An arginine in a loop just beyond a β-strand marks the site of interest on a DUF4123 domain-containing protein from Acinetobacter. That protein is the target, and the binder is an 87-residue minibinder.

Target sequence: MKNYYIIDLIHHKENEKILILYQHNQSVFQNSDSLFSTLSEYYLKDISPILCQVDKHDEIFISEFLDNKCESILFLQSSLSLSRLSQRLQNYMEFKTHDGRTGIIRLYDPRAFRNFNNMLKLKQKQNFWKDIFFIRGWDDINKNYYIEEHINNV

Starting binder: MKRVTFGFPFKSDGTIEQVAYLARKLAAMFSTGGIVPRPEPGDDPRETLERAKEILEEKLEDGDEDAEDALELVDDALEEAEEREEE

Predicted starting complex, target first:
């Protein structure tokens, strides 16, 4: 069982980004992956959502450092590896309209995640949630956290 | 690259289309929008900037001070676009 945060760097000033990336791993690239890394938006990685695998050392830092930026954060618990979870999420981040326009679904934004989850058809939801146990996001309207999960017959 | 509050470069290496897309993303960050359309050939980047400006102005009126930095980036891009059209 592994713990992950998605931290949307667009919410953070440059010095905050450096602290986030440094504190989450000894190497900027070993314990995190940009959710734009396989998308045409890869050139925006420095203001992208990043998927970070966390341990108990990082939990205290995240709680204290990001306390005013709750809307920049999703928490996920999953048995998937960092690379597999990152790719899973990226596979659901694109949409295409009937007239052929494409774009980014901001599933990593806690204000948007529940609407994204509700738009998934049953098969898509089963595929998305496979090996993802729950996702926690900040509800800025009610000033509390919500938890989403996929439970059959609920 | 230029110093921007959100750390994104603008100017010598950035196209107006890239800045308009950044502005659209910034506006989505301050709104509850769940989708960000990609730029298309034929899109007017000035219109994209104007739409982002409207959203950011609304958030600034609502007291979201962080929107002011994003709005400044959008206004700078709009001024540059106007100067190029005038020759």
């Amino acid at each position: 069982m592994k713990n992950y945060y998605i931290i949307d760097l667009i919410h953070h000033k440059e010095n905050e980004k450096i602290l986030i990336l440094y504190q989450h791993n000894q190497s900027v690239f070993q314990n995190s992956d940009s959710l734009f890394s396989t998308l045409s938006e890869y050139y925006l990685k420095d203001i992208s959502p990043i998927l970070c695998q966390v341990d108990k050392h990082d939990e205290i830092f995240i709680s204290e450092f990001l306390d005013n930026k709750c809307e920049s954060i999703l928490f996920l618990q999953s048995s998937l590896s960092l690379s597999r979870l990152s790719q899973r999420l990226q596979n659901y981040m694109e949409f295409k309209t009937h007239d052929g326009r494409t774009g980014i679904i901001r599933l990593y934004d806690p204000r948007a995640f529940r609407n994204f989850n509700n738009m998934l058809k049953l098969k898509q939801k089963q595929n998305f949630w496979k090996d993802i146990f729950f996702i926690r996001g900040w509800d800025d309207i009610n000033k509390n956290y919500y938890i989403e999960e996929h439970i059959n017959n609920v | 690259m230029k110093r921007v509050t959100f750390g994104f470069p603008f100017k010598s290496d950035g196209t107006i289309e890239q800045v308009a897309y950044l502005a659209r993303k910034l506006a989505a960050m301050f709104s509850t929008g769940g989708i960000v359309p990609r730029p298309e050939p034929g899109d007017d980047p000035r219109e994209t900037l104007e739409r982002a400006k409207e959203i950011l102005e609304e958030k600034l009126e609502d007291g979201d001070e962080d929107a002011e930095d994003a709005l400044e980036l959008v206004d700078d891009a709009l001024e540059e676009a106007e100067e190029r059209e005038e020759e």

Every structure and every effect on binding here is a computed estimate, not a measurement. Mutations always belong to the binder, and each variant is built on the running best and compared with it. The first running best is the starting design, which cannot be placed on the target with confidence.

## G7H/V36A

Is the G7H/V36A variant predicted to bind better or worse than the running best? Worse. It puts a histidine in a binder loop and trims a valine on the third strand. Neither design docks reliably, so there are no contacts to explain the drop, and the start is kept.

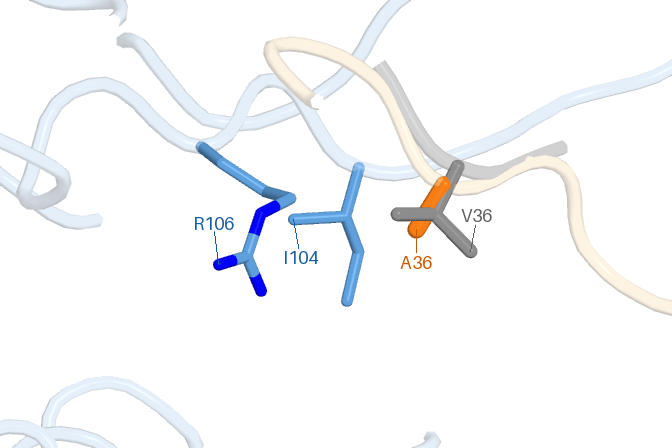
V36A near target I104 and R106, with the old side chain in gray, the new one in orange and the target's residues in blue. Only one of the repeated predictions is pictured each time, with dashes for its possible hydrogen bonds; a bond that most other predictions lack is treated as absent in the text.

## L26R/I35W/E40H

If I introduce L26R/I35W/E40H, does predicted binding go down? No, it holds about steady. Contacts do appear in the model: the binder's R26 hydrogen-bonds to the backbone of target I10, its W35 lies against target F95 and G103, and its H40 hydrogen-bonds to target R101. Plausible as they look, they bring no clear gain, and the start stays.

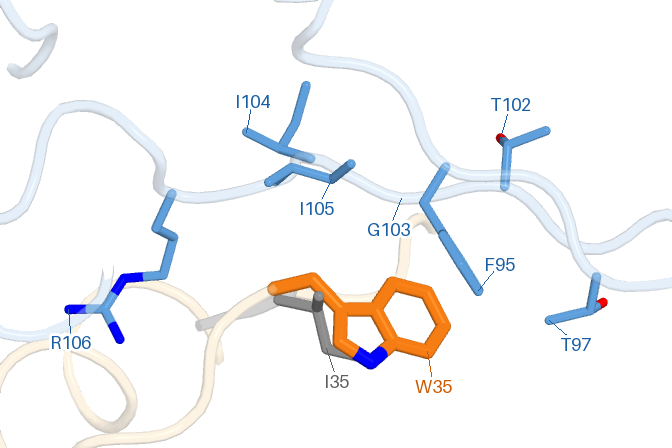
I35W with target F95, T97 and the stretch from T102 to R106.

## I35F/E40R

Would I35F/E40R be expected to help or hurt the interaction? Neither, really. An aromatic ring on the binder's third strand and a reversed charge in the following loop leave its position as uncertain as before. Neither mutation is kept.

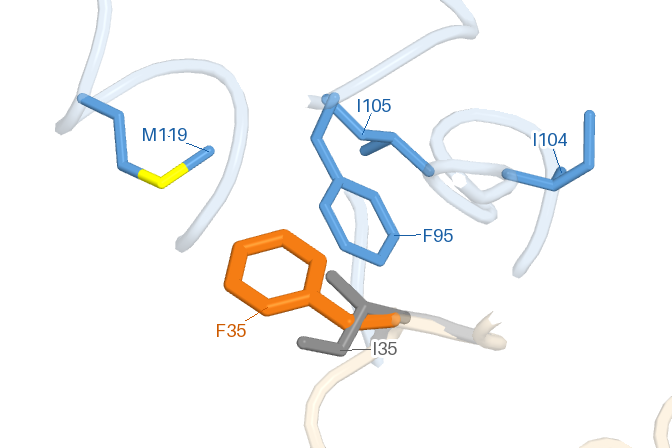
I35F with target F95, I104, I105 and M119.

## A28D/G34R

Does A28D/G34R help or hurt predicted binding? It hurts. Two small binder residues, one in the first helix and one in the loop after it, become larger and charged. With no trustworthy complex before or after, the cause is unclear, and the start remains the running best.

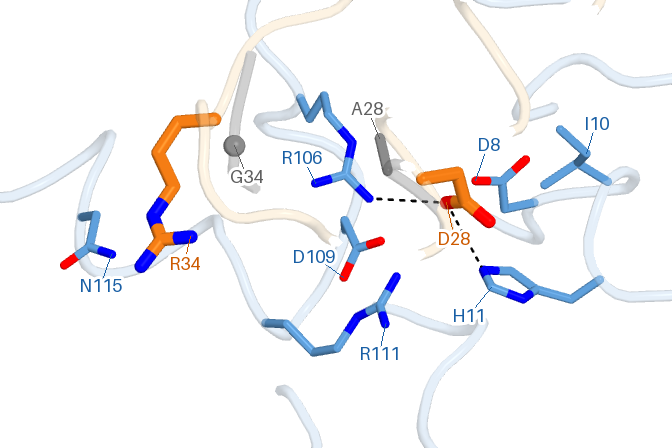
G34R and A28D with target residues including I10, R106, D109 and R111.

## M29A/T32G

Is predicted binding lower or higher after M29A/T32G? Much higher, and the binder now takes a definite position. Its A29, in the first helix, packs against target I10 and makes a backbone hydrogen bond to target R111. Its G32, in the next loop, just grazes target R106, D109, R111 and A112.

Both mutations remove bulk, which may let the helix end and loop come close enough for their backbone to bond with the target's arginines. Their separate shares are unknown. The pair is carried forward as the running best.

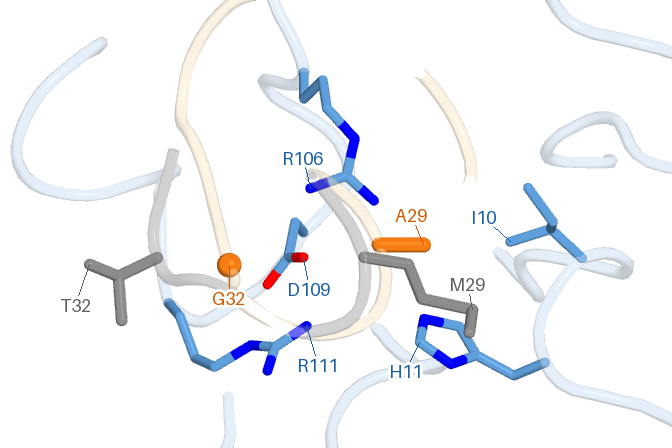
M29A and T32G with target I10, H11, R106, D109 and R111.

## Y21M/G34L/P37E

Should Y21M/G34L/P37E bind better or worse than the running best, according to the model? Far worse. The binder's Y21 packs on target E41 and hydrogen-bonds to it, whereas methionine, lacking the hydroxyl, only brushes target E41 and Y43. P37E trades packing on target F95 and R101 for a salt bridge to R101. The binder's L34 keeps the backbone bond to target R106 and adds packing on target I105, A112 and F116.

The new contacts apparently cannot make up for what is lost, though no single mutation can be blamed. All are discarded.

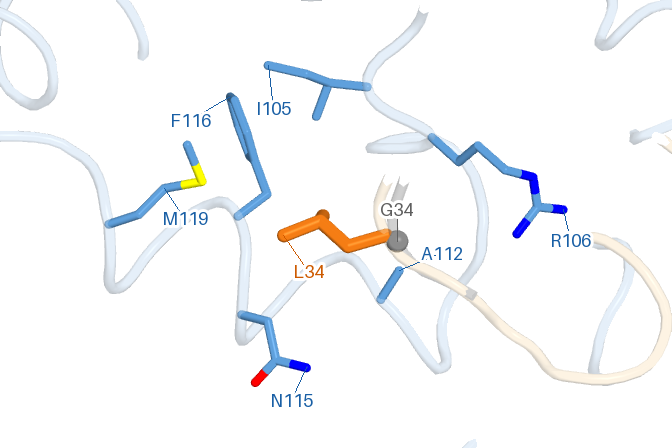
G34L with target I105, R106, A112, N115, F116 and M119.

## S31T/G33S

If I introduce S31T/G33S, does computed binding fall? No, it stays about level. Binder position 31 still only grazes target R111, and position 33 still bonds to target R106 through its backbone, which serine can do as well as glycine. Elsewhere, binder E40 gains a salt bridge to target R101 while binder I35 leaves target I105. The running best is unchanged.

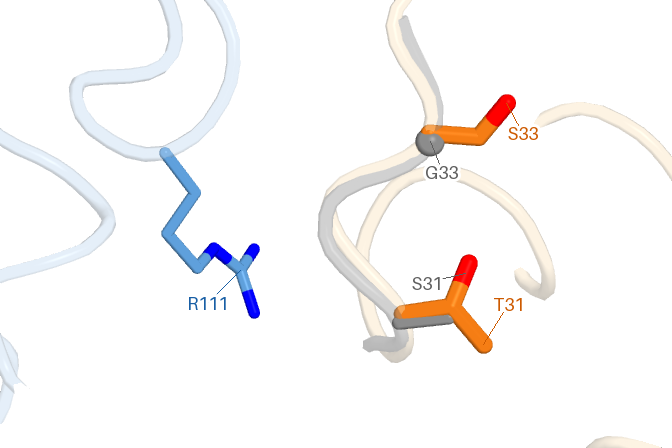
G33S and S31T beside target R111.

## F6W/G34Y/R38Q

Would F6W/G34Y/R38Q help or hurt the modelled interaction? It would hurt badly, leaving no reliable placement. In the running best, binder R38 forms salt bridges with target E41 and E94, hydrogen-bonds to target S40 and T102, and packs along target E94, T102 and G103. Glutamine is shorter and uncharged, so it cannot replace those salt bridges.

That is a likely cause, but the variant also enlarges the binder's lightly touching F6 and puts a ring at G34, whose backbone pairs with target R106. It is set aside.

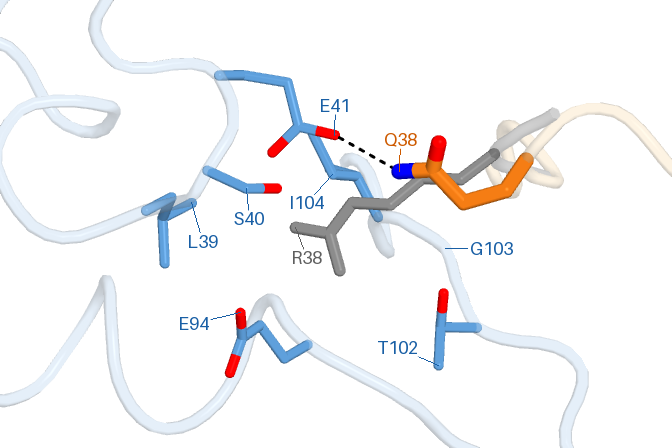
R38Q with target residues including S40, E41, E94 and T102.

## F6V/F8Y/R38Y

Does F6V/F8Y/R38Y help or hurt in the prediction? It hurts greatly, and again the binder has no dependable position. Binder F6 only skims target K17 and D46, and binder F8 only skims target I10 and I47. Suspicion therefore falls mainly on R38Y, since tyrosine offers no positive charge to the target's glutamates, although it is not tested alone. The running best stands.

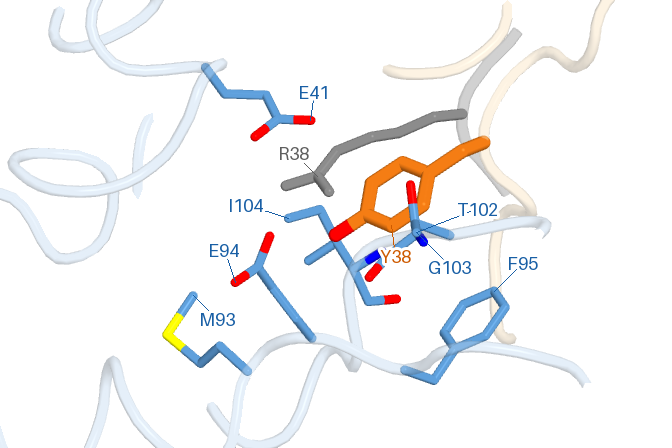
R38Y, with the variant laid onto the earlier design's pose, among target residues including E41, E94, F95 and T102.

## V4H/E40D/D43E

Is computed binding lower or higher after V4H/E40D/D43E? Essentially the same. Binder position 4 has no lasting target contact either way. D43E gives up a salt bridge to target R101, while E40D keeps its packing on that arginine and gains one. Binder R38 also loses its backbone bond to target R101. One acid seems to stand in for the other, and nothing is carried forward.

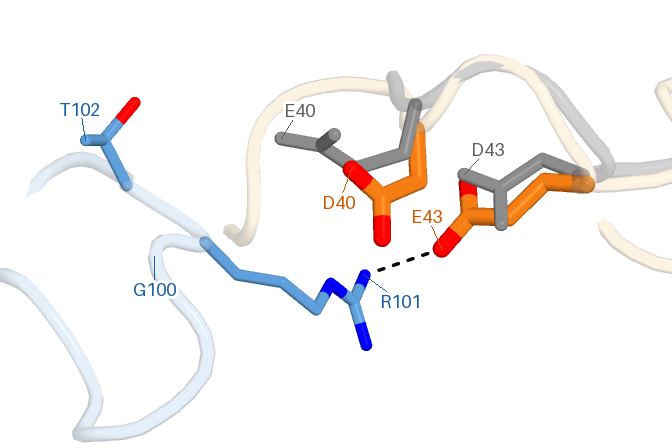
E40D and D43E with target G100, R101 and T102.

## S31N/I35K/E40D

Is S31N/I35K/E40D expected to bind better or worse than the running best? About the same. Binder N31 grazes target R111 as serine does, and binder D40 still rests on target R101. I35K keeps the packing on target F95 and exchanges target I105 for M119, while binder K25 gains contact with target F36. Lysine's long hydrocarbon stem can probably do much of isoleucine's job here. The running best stays.

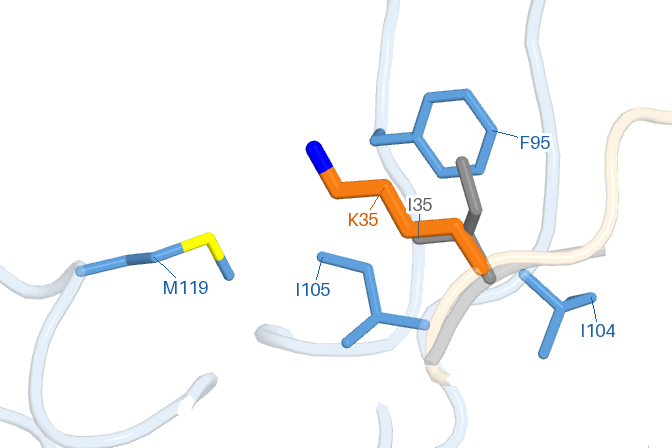
I35K with target F95, I104, I105 and M119.

## L22W/A29Q/G32W

If I introduce L22W/A29Q/G32W, does predicted binding go down? Yes, steeply, and the docked arrangement is no longer credible. Binder L22 has only a glancing contact with target I47, but A29 sits against target I10 and R111, and G32 lies close to the target's loop around D109. Putting bulk back at binder positions 29 and 32 plausibly prevents that close approach, though the tryptophan at 22 may contribute. The variant is dropped.

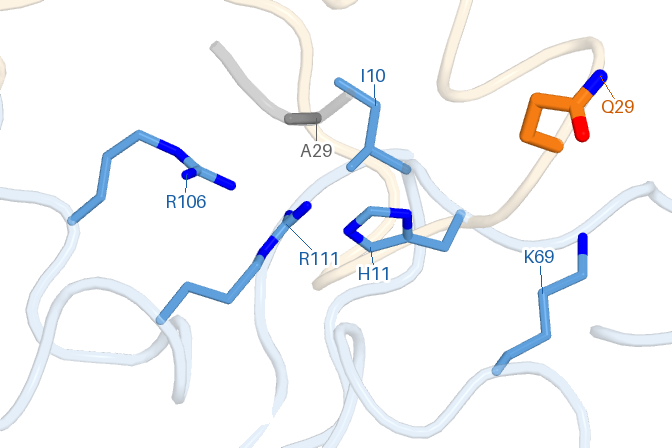
A29Q, with the variant laid onto the earlier design's pose, near target I10, H11, K69, R106 and R111.

## S12G/Q18E/K25L

Would S12G/Q18E/K25L help or hurt the predicted interaction? It would help. Binder positions 12 and 18 make no steady target contact before or after. In the first helix, K25 packs on target L44, whereas L25 lightly touches target I10, L44 and I104. Binder I35 also loses its packing on target I105.

An uncharged leucine may suit these hydrophobic neighbors better than lysine, but such light contacts do not really explain the gain, and the other mutations could act indirectly. All three enter the new running best.

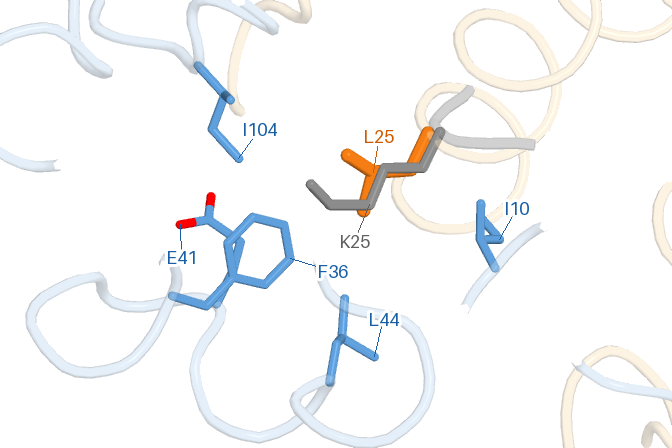
K25L with target I10, F36, E41, L44 and I104.

## F8L/L26E

Does F8L/L26E help or hurt modelled binding? It hurts. F8L removes a faint contact with target K13. Binder E26 still packs on target I10, but brings a carboxylate to a hydrophobic side chain. Binder F10 also comes away from target L44 and I47, while binder L22 gains packing on L44. Either the acid or the displaced ring could account for the loss, and the running best is retained.

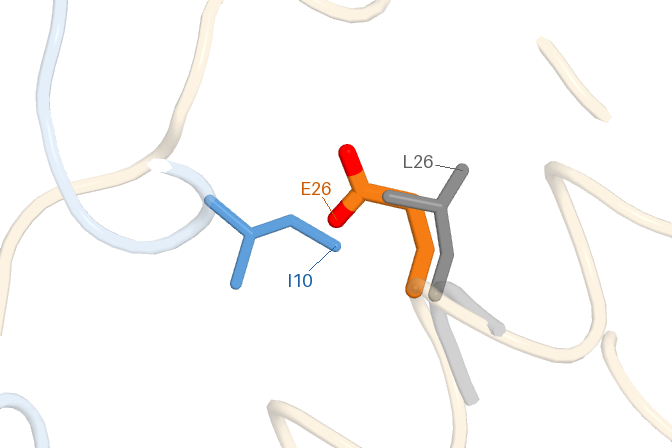
L26E beside target I10.

## F30Y/G33S

Is predicted binding lower or higher after F30Y/G33S? Lower. Binder position 30 keeps its backbone hydrogen bond to target R111, and position 33 keeps its own to target R106, so the contacts offer no explanation. G33S was tolerated alongside S31T, which points tentatively to tyrosine's added hydroxyl, but that was in an earlier running best. Neither mutation is adopted.

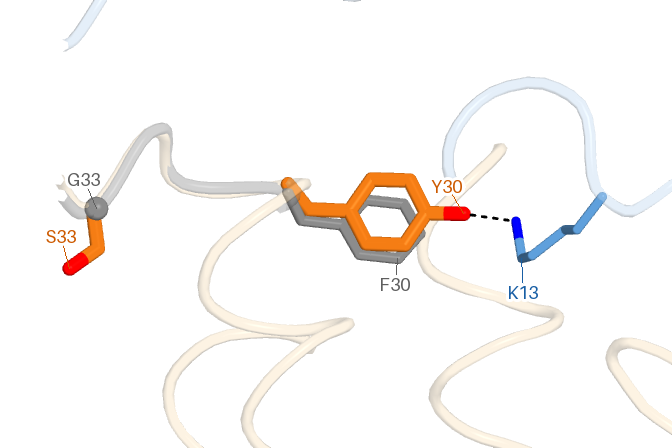
G33S and F30Y with target K13.

## A29S/S31V

Is the A29S/S31V variant computed to bind better or worse than the running best? Neither; it is about the same. Binder S29 preserves alanine's packing on target I10 and its backbone bond to target R111, and binder V31 barely reaches R111. Serine is nearly as small as alanine, which fits the idea that size matters at position 29. The running best holds.

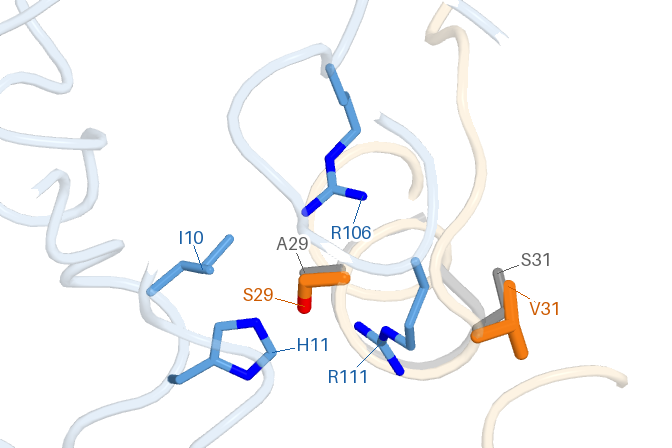
A29S and S31V with target I10, H11, R106 and R111.

## L25V/P37H/R38G

If I introduce L25V/P37H/R38G, does modelled binding drop? Yes, and the binder shifts on the target. Its G38 keeps the backbone pairing with target T102 but has no side chain for the salt bridges to target E41 and E94. Its H37 only brushes target F95, on which proline packs. Binder F10 leaves target I47, binder A29 leaves target I10, and binder D43 loses its salt bridge to target R101.

There are gains, with binder V25 packing on target F36, L44 and I104, and binder L22 on target E41, Y43 and L44. They apparently do not compensate, and the variant is not kept.

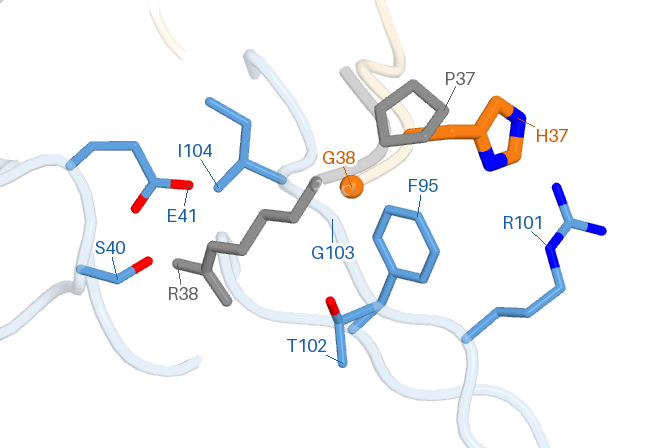
R38G and P37H with target residues including S40, E41, F95, R101 and T102.

## G34L/I35M/D69H

Would G34L/I35M/D69H be expected to help or hurt? Hurt. Binder L34 retains the backbone bond to target R106 and packs on target I105, A112, N115 and F116. Binder M35 stays on target F95, and D69H removes an acid from near target E14. Binder F6 and P37 gain packing on target K17 and R101 respectively, while binder F10 loses target I47.

Much of this looks favorable, so the contacts explain the result poorly. Every variant that replaces G34 fares worse, hinting that the loop needs glycine's flexibility or small size, though it is never mutated alone. The running best is unchanged.

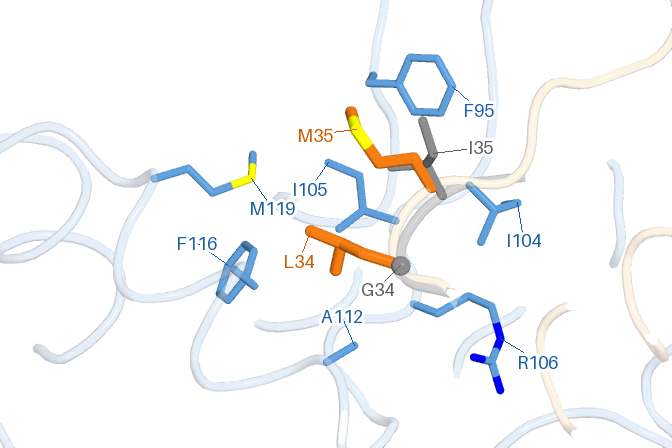
G34L and I35M with target residues including F95, I105, R106, A112 and F116.

## What does this target want from a binder?

The best design overall carries S12G/Q18E/K25L/M29A/T32G. It is predicted to bind far better than the start, with a confidently modelled interface.

Final binder: MKRVTFGFPFKGDGTIEEVAYLARLLAAAFSGGGIVPRPEPGDDPRETLERAKEILEEKLEDGDEDAEDALELVDDALEEAEEREEE

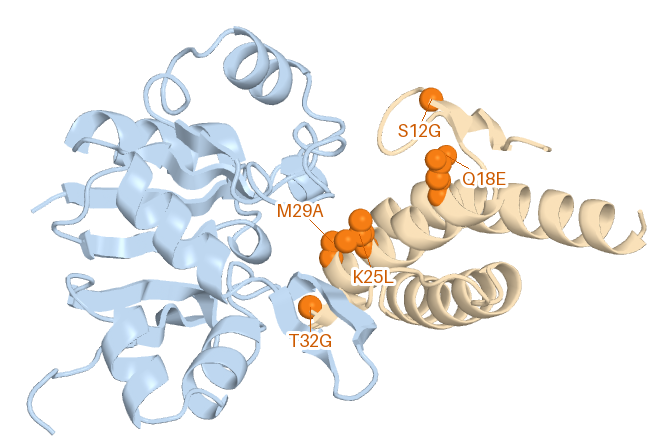
The whole final complex, with the target in pale blue, the binder in pale orange and the side chains that differ from the start as orange spheres.

The predictions favor a binder that brings its backbone close to the target. The end of the first helix and the following loop hydrogen-bond to target R106 and R111, and the backbones of binder G34, V36 and R38 pair with target R106, I104 and T102. That fit appears to call for alanine or serine at binder position 29 and glycine at 32 and 34.

Among charged and polar contacts, they favor binder R38 bridging target E41 and E94, binder Y21 bonding to target E41, and an acid at binder position 40 or 43 for target R101. Binder D66 also pairs with target K69, though it is never varied.

For packing, the favored design sets binder L26 and A29 against target I10, binder P9 and F10 against target I47, F10 also against target L44, and binder I35 and P37 against target F95, with leucine at position 25. Binder positions 31, 35 and 40 tolerate some variety.

The predictions argue against bulk at binder positions 29, 32 and 34, and against giving up R38 or P37. Each lesson rests on mutations made in combination, and extra contacts alone do not reliably improve predicted binding.